User: How can a small protein grip a surface that mixes an exposed strand edge, hydrophobic side chains and many positive charges? The target is uroporphyrinogen-III C-methyltransferase from Blattabacterium, and the binder has 86 residues.

Target: MMIKKVIFISAGPGDPDLITVKALNHLKKSEIVLVDRLVSPEIIKKYSNYKRKFIFVGKNSTRRTSFSQNRINEILIDYALKGKYVVRLKGGDVSIFSNIMDELVELKKYNIPYEIIPGITSAIGAAAYAGIPLTARGYASSVRFITLHNPDSINFNQWIDFIKTQDTLVFYMCIKKLYEIFDKLTKNKNYFGMNKLVAIIEQATTPMQRVYTSHLYNCKNLIKEKNNFMSPSLVIVGKIVVLHHYFKWFFNSNVLDKKNYFE

Starting binder: NDDEPRLILVPLDYNGDSPKYVNAIIKTGKKLELLDVVAAESVDEFDAGQEELEAKYPGAEQGTEPSLVNFAESVAEALNEAAAAQ

A model of the two together, with the target as the first chain:
Amino acid sequence: MMIKKVIFISAGPGDPDLITVKALNHLKKSEIVLVDRLVSPEIIKKYSNYKRKFIFVGKNSTRRTSFSQNRINEILIDYALKGKYVVRLKGGDVSIFSNIMDELVELKKYNIPYEIIPGITSAIGAAAYAGIPLTARGYASSVRFITLHNPDSINFNQWIDFIKTQDTLVFYMCIKKLYEIFDKLTKNKNYFGMNKLVAIIEQATTPMQRVYTSHLYNCKNLIKEKNNFMSPSLVIVGKIVVLHHYFKWFFNSNVLDKKNYFE
Amino acid sequence: NDDEPRLILVPLDYNGDSPKYVNAIIKTGKKLELLDVVAAESVDEFDAGQEELEAKYPGAEQGTEPSLVNFAESVAEALNEAAAAQ
Repeated sequence: MMIKKVIFISAGPGDPDLITVKALNHLKKSEIVLVDRLVSPEIIKKYSNYKRKFIFVGKNSTRRTSFSQNRINEILIDYALKGKYVVRLKGGDVSIFSNIMDELVELKKYNIPYEIIPGITSAIGAAAYAGIPLTARGYASSVRFITLHNPDSINFNQWIDFIKTQDTLVFYMCIKKLYEIFDKLTKNKNYFGMNKLVAIIEQATTPMQRVYTSHLYNCKNLIKEKNNFMSPSLVIVGKIVVLHHYFKWFFNSNVLDKKNYFE
Repeated sequence: NDDEPRLILVPLDYNGDSPKYVNAIIKTGKKLELLDVVAAESVDEFDAGQEELEAKYPGAEQGTEPSLVNFAESVAEALNEAAAAQ
């Protein structure tokens, strides 16, 4: 039995039409799809059938029990060694804040060939659907994609760099730590003397998308007023955020009659 | 019709200690109802359990909606908790 390539494909940030043609062509040929929990349900619904098995991997954000990346690697390797056409379907872009390195290391260990198909990471999708160019002349020439698992692990100099930069900052996976992040960003306002603009974008590119804008020093009040932000969310910080008011074009449709697109 | 109950098969890599995998048959409607479940400790048992349920419930569709997957995860979590208590 000939071992086929394992194909890593990127589902995009929510809108099912943001999957790439190349990713879609592999999905249509696949036998086994190992799919993360934050992949658009509409992609799964549209391309499921009894010959293409979708197996949900990873944990729900509310799950209390332990989770092991090694066991995801086990099911991936087992199907690949059986000669199945395996697709590993990840949200956003497979190379941005995912565990793809751990999975690639295991595939190499077993001499299983692979291919990696890029996609639309959440920062890019959110920017487009909010009408916020991440770079623009006179605003920012660079963008930083940042994840903060523990804001306390970031030293003083790193926080000062975030405060001082003219780069657009995009914080991924930060919804539970928003107050702490904004507290850290506002502690030393003497350092750069400005009140940067912030966009908090819930469920970007989906019909449930909501965009909240504020000045950095008002964000604690915004968090208190909102009570809770819907997951997934990301945060864009920078001068570029002002452009939302001029270029917004996508509005919440709320036709799905549910609170969370991914739940 | 949109209101008709459906039978849904959800294969889930729960990633627990026991069971590692589950196949759940869920009846949809106003409430989700668990009709059957086959636990597995290996990929071979997982595949066999899915085939068993497909034969037993030949009209079942593959589950794609998050609510169905979350329900199956709750079932797997309960099975893991029960196994740990023994």

Reply: Such a surface offers backbone hydrogen bonds, nonpolar packing and salt bridges. All structures and outcomes here are model predictions, not experimental results. Each variant is compared with the working design, the best so far.

User: Is binder Tyr14 to Gln better, worse or the same?

Reply: Predicted to be far worse. This loop tyrosine only grazes target Arg63, yet with glutamine the binder has no reliable placement. So faint a contact doesn't explain the loss.

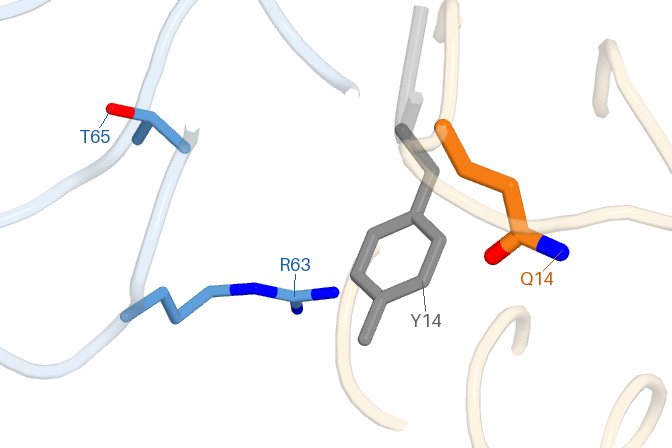
Tyr14 to Gln near target Arg63 and Thr65, with the old side chain gray, the new one orange and target residues blue. Only one of the repeated predictions is pictured each time, with dashes for its possible hydrogen bonds; the text follows the consensus of the predictions, so the two can differ.

User: What does Glu77 to Gln, in the binder's second helix, do to complex formation?

Reply: It is predicted to be strongly disfavoured. Glu77 has no lasting target contact, whereas glutamine lies against target Arg63, and binder Asp13 and Lys20 reach target Arg71. Losing a negative charge near arginines may outweigh those gains.

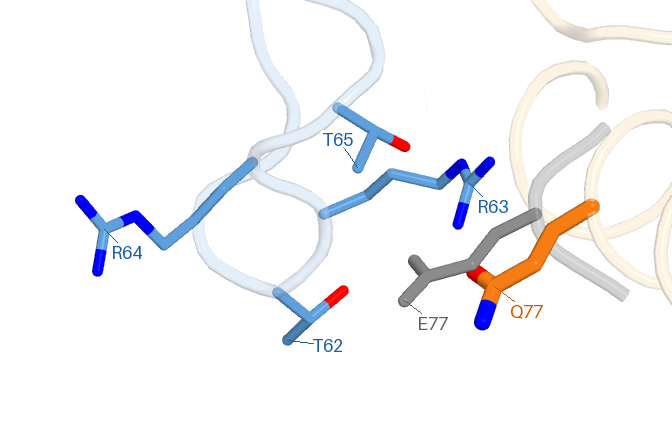
Glu77 to Gln beside target Arg63 and Arg64.

User: Is Thr64 to Lys, in a binder loop, favourable?

Reply: No, it is predicted to be unfavourable. Lysine keeps threonine's contact with target Ile44 and adds Ser48, but binder Lys20 now sits near target Arg71, a like charge. Extra positive charge may suit this basic surface poorly.

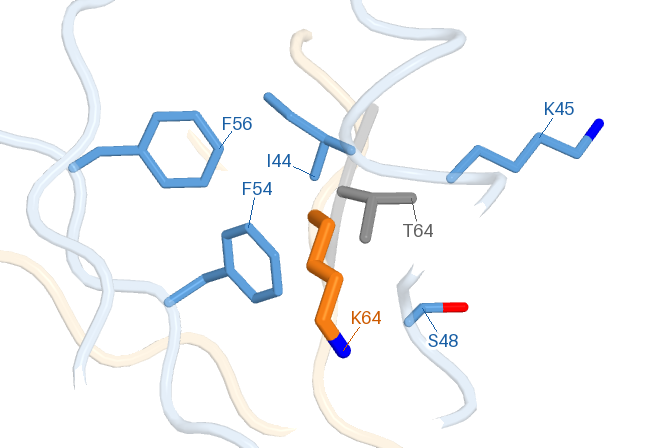
Thr64 to Lys among target Ile44, Lys45 and Ser48.

User: Which way do Asp13 to Tyr and Asn70 to Phe together move binding?

Reply: Sharply downward in the prediction, leaving no credible pose. Asp13, on the binder's first strand, pairs its backbone with target Phe56 and touches Val57 and Ile75. Asn70, on the second helix, hydrogen-bonds to target Arg37 and Asn60, which phenylalanine's ring cannot do. Either replacement could be responsible.

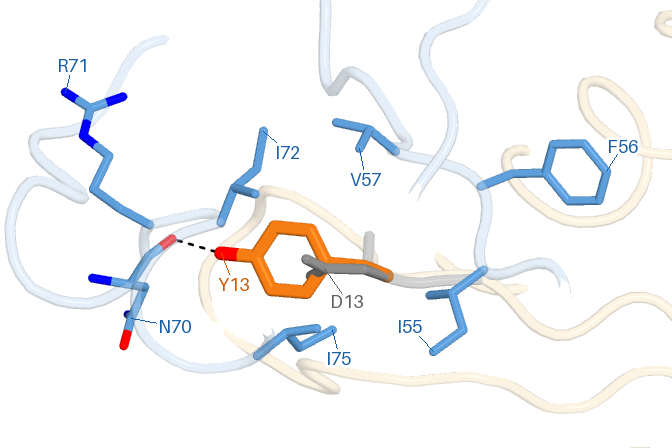
Asp13 to Tyr near target Phe56, Val57 and Ile75.

User: True or false: the Tyr14 to Asn variant binds less tightly than the working design.

Reply: True, far less tightly by prediction. Again the faint touch on target Arg63 gives way to an uncertain placement. Since both amides fare badly, the ring may help shape the binder's loop.

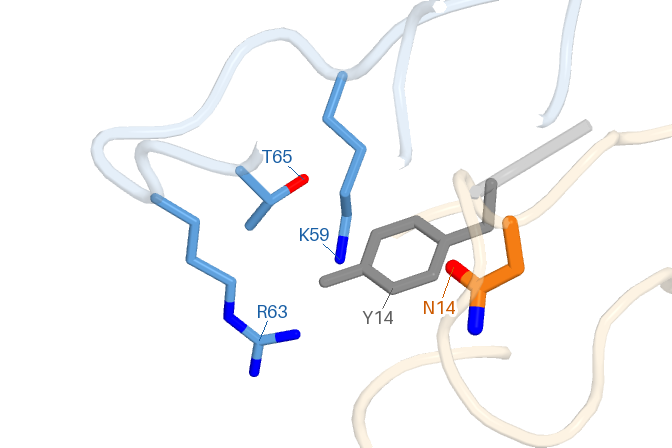
Tyr14 to Asn near target Lys59, Arg63 and Thr65.

User: How does Asp44 to Trp, in the binder's first helix, compare?

Reply: Far worse in the model, with no dependable pose. Aspartate forms a salt bridge with target Lys82, which a bulky, neutral indole cannot replace.

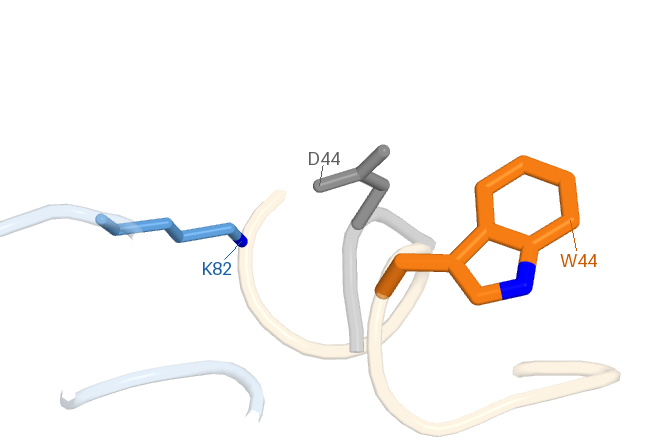
Asp44 to Trp beside target Lys82, with the variant laid onto the earlier design's pose.

User: What is the effect of Glu77 to Leu on complex formation?

Reply: It is predicted to be disfavoured. Leucine adds contact with target Arg63, and binder Asp13 forms a salt bridge with target Arg71, but binder Leu12 and Asp13 lose their hold on target Phe56. As with glutamine, the missing charge may matter.

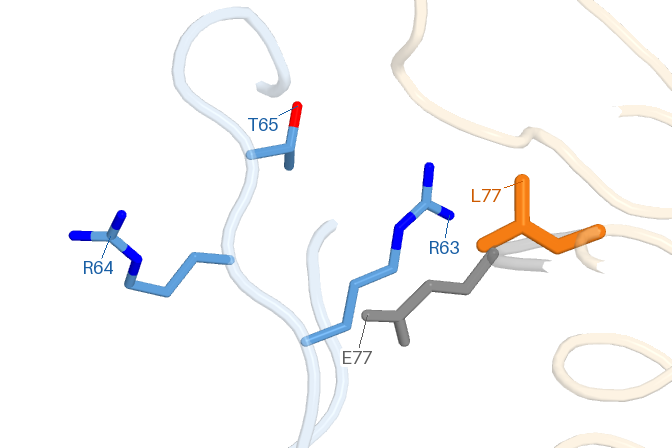
Glu77 to Leu beside target Arg63 and Arg64.

User: Is Gln50 to Asp, in the binder's first helix, a favourable change?

Reply: It is predicted to be about neutral. A hydrogen bond and packing with target Lys53 become a salt bridge, apparently an even trade. The starting binder remains the working design.

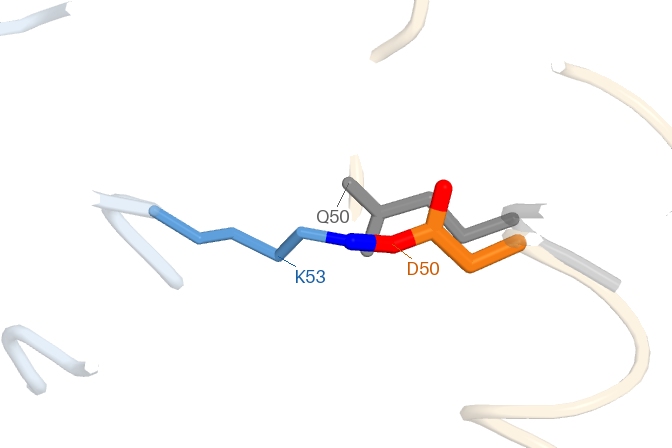
Gln50 to Asp beside target Lys53.

User: In what direction does Pro66 to Trp, in the binder's second helix, move binding?

Reply: Upward, the model predicts, and this becomes the working design. Proline rests on target Pro41, Phe262 and Glu263, while tryptophan reaches Arg37 and Phe56 and keeps Glu263. The binder shifts, gaining contacts through Leu9 and Pro11 but losing Asp13's backbone pairing with target Phe56. The broad ring may anchor this new position.

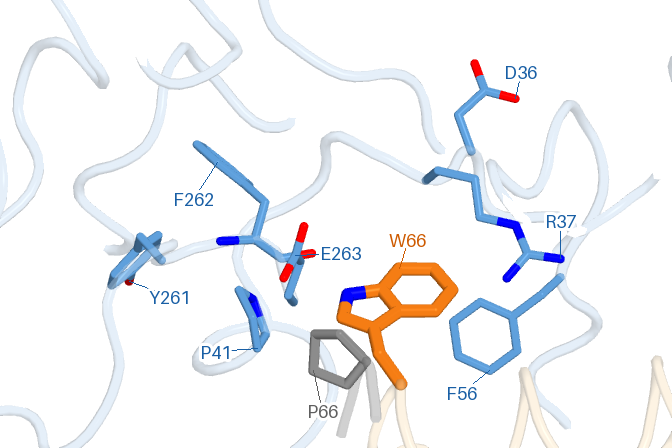
Pro66 to Trp among target Arg37, Pro41, Phe56, Phe262 and Glu263.

User: True or false: combining Val43 to Ala with Glu73 to Asn weakens binding.

Reply: True, and the predicted drop is large, with no trustworthy pose. In the working design, Val43 on the first helix nestles against target Asp78, Tyr79 and Lys82, and Glu73 on the second forms a salt bridge with target Arg63. Packing surface and charge go together, so their effects can't be separated.

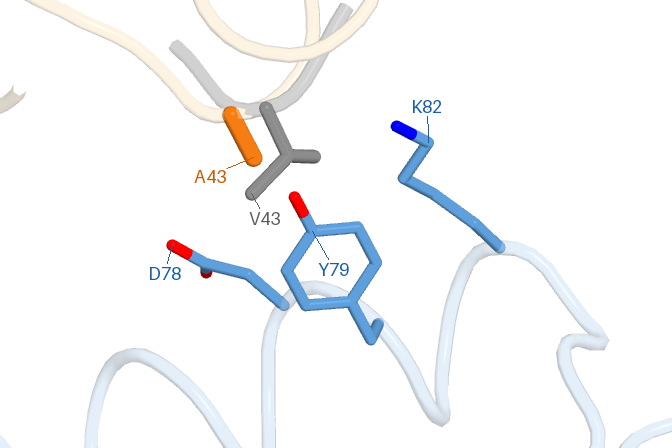
Val43 to Ala near target Asp78, Tyr79 and Lys82.

User: Is Val10 to Leu, on the binder's first strand, better, worse or the same?

Reply: About the same in the prediction. Neither side chain makes lasting contact with the target, and valine stays.

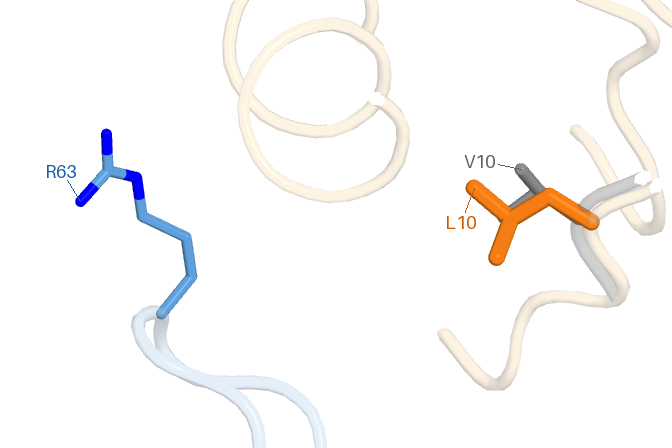
Val10 to Leu, shown with target Arg63.

User: How do Asp13 to Asn and Glu77 to Phe together affect complex formation?

Reply: It is predicted to be strongly disfavoured. The binder shifts, and residue 13 trades target Phe67 and Ser68 for Val57 and Arg71. Residue 77 gives up the working design's salt bridge to target Arg63 and leans on Arg64. The result fits the other Glu77 replacements, though this pair isolates neither change.

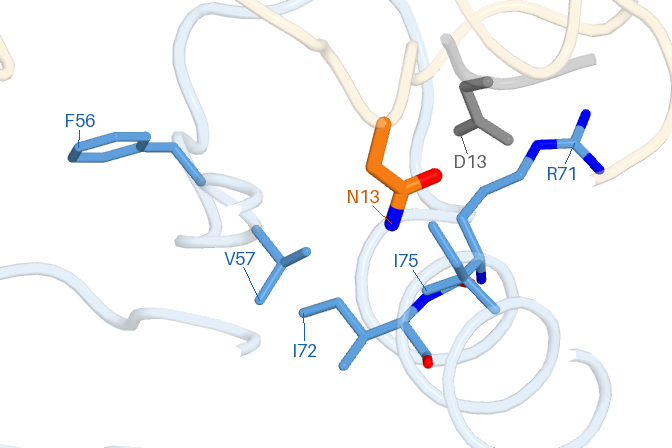
Asp13 to Asn near target Val57 and Arg71, with the old binder laid onto the new pose.

User: Is Pro11 to Phe with Asp13 to Leu, both on the binder's first strand, favourable?

Reply: Yes, it is predicted to be favourable, and both are carried forward. The binder shifts again. Pro11 touches target Ile55, Phe67 and Ile75, whereas Phe11 lies on Lys53 and Ile55 and pairs its backbone with Phe56. Leu13 exchanges aspartate's hydrogen bonds to target Ser68 for packing against Val57, Arg71, Ile72 and Ile75. Unlike proline, phenylalanine has a backbone NH for strand pairing, and leucine plausibly suits these nonpolar neighbours, but neither can be credited alone.

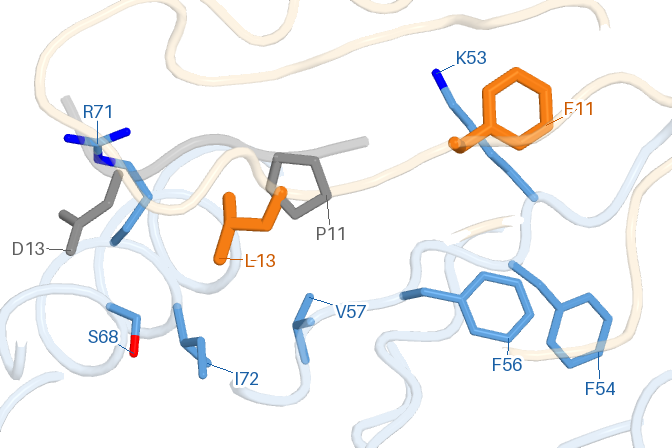
Pro11 to Phe and Asp13 to Leu near target Lys53, Phe56, Val57 and Ile72, with the old binder laid onto the new pose.

User: Which way does Trp66 back to Pro move binding?

Reply: Upward by prediction, so proline is kept. Tryptophan contacts target Asp36, Arg37 and Phe56 through Gly58, while proline returns to Pro41, Phe262 and Glu263. Binder Leu12 regains target Phe56, and Leu13 pairs its backbone with target Gly58, though it loses Val57 and Ile75. Tryptophan may help the earlier strand sequence yet compete with this one for the same surface.

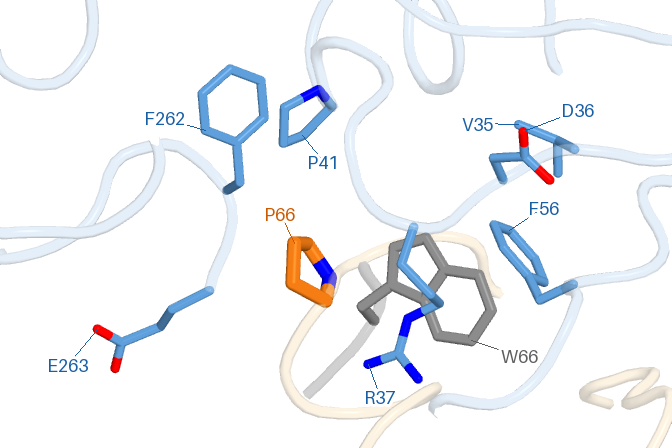
Trp66 to Pro among target Arg37, Pro41, Phe56, Phe262 and Glu263.

User: Which design is best overall?

Reply: That last variant, predicted to be far better than the start, with a confidently modelled interface. It differs only by Pro11 to Phe and Asp13 to Leu.

Final binder: NDDEPRLILVFLLYNGDSPKYVNAIIKTGKKLELLDVVAAESVDEFDAGQEELEAKYPGAEQGTEPSLVNFAESVAEALNEAAAAQ

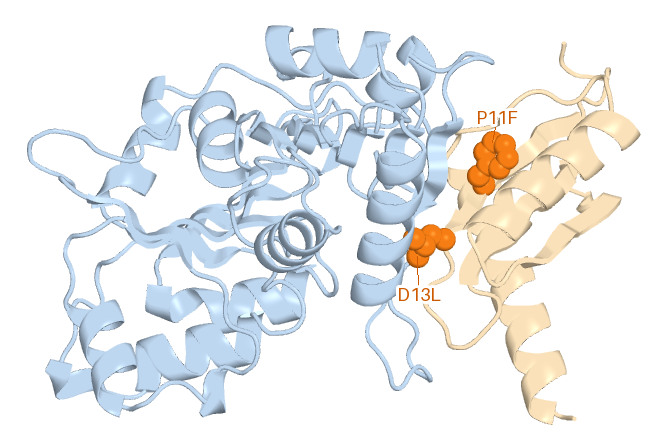
The final complex, with the target pale blue, the binder pale orange and the changed side chains as orange spheres.

User: So what does this target want from a binder?

Reply: The predictions favour a hydrophobic strand, binder Phe11, Leu12 and Leu13, paired with the target backbone at Phe56 and Gly58. Nonpolar binder Tyr21, Val43 and Phe46 cover target Ile75. Acidic side chains meet the surrounding positive charges: binder Asp44 and Asp47 at target Lys82, Asp47 also at Lys53, and Glu73 at Arg37. With this strand, proline beats tryptophan at binder position 66, while Asp50 and Leu10 appear tolerated in earlier designs.

The predictions argue against lysine at binder position 64, tryptophan at 44, and replacing Tyr14 with an amide or Glu77 with a neutral residue, even though those last two positions hardly touch the target at the start.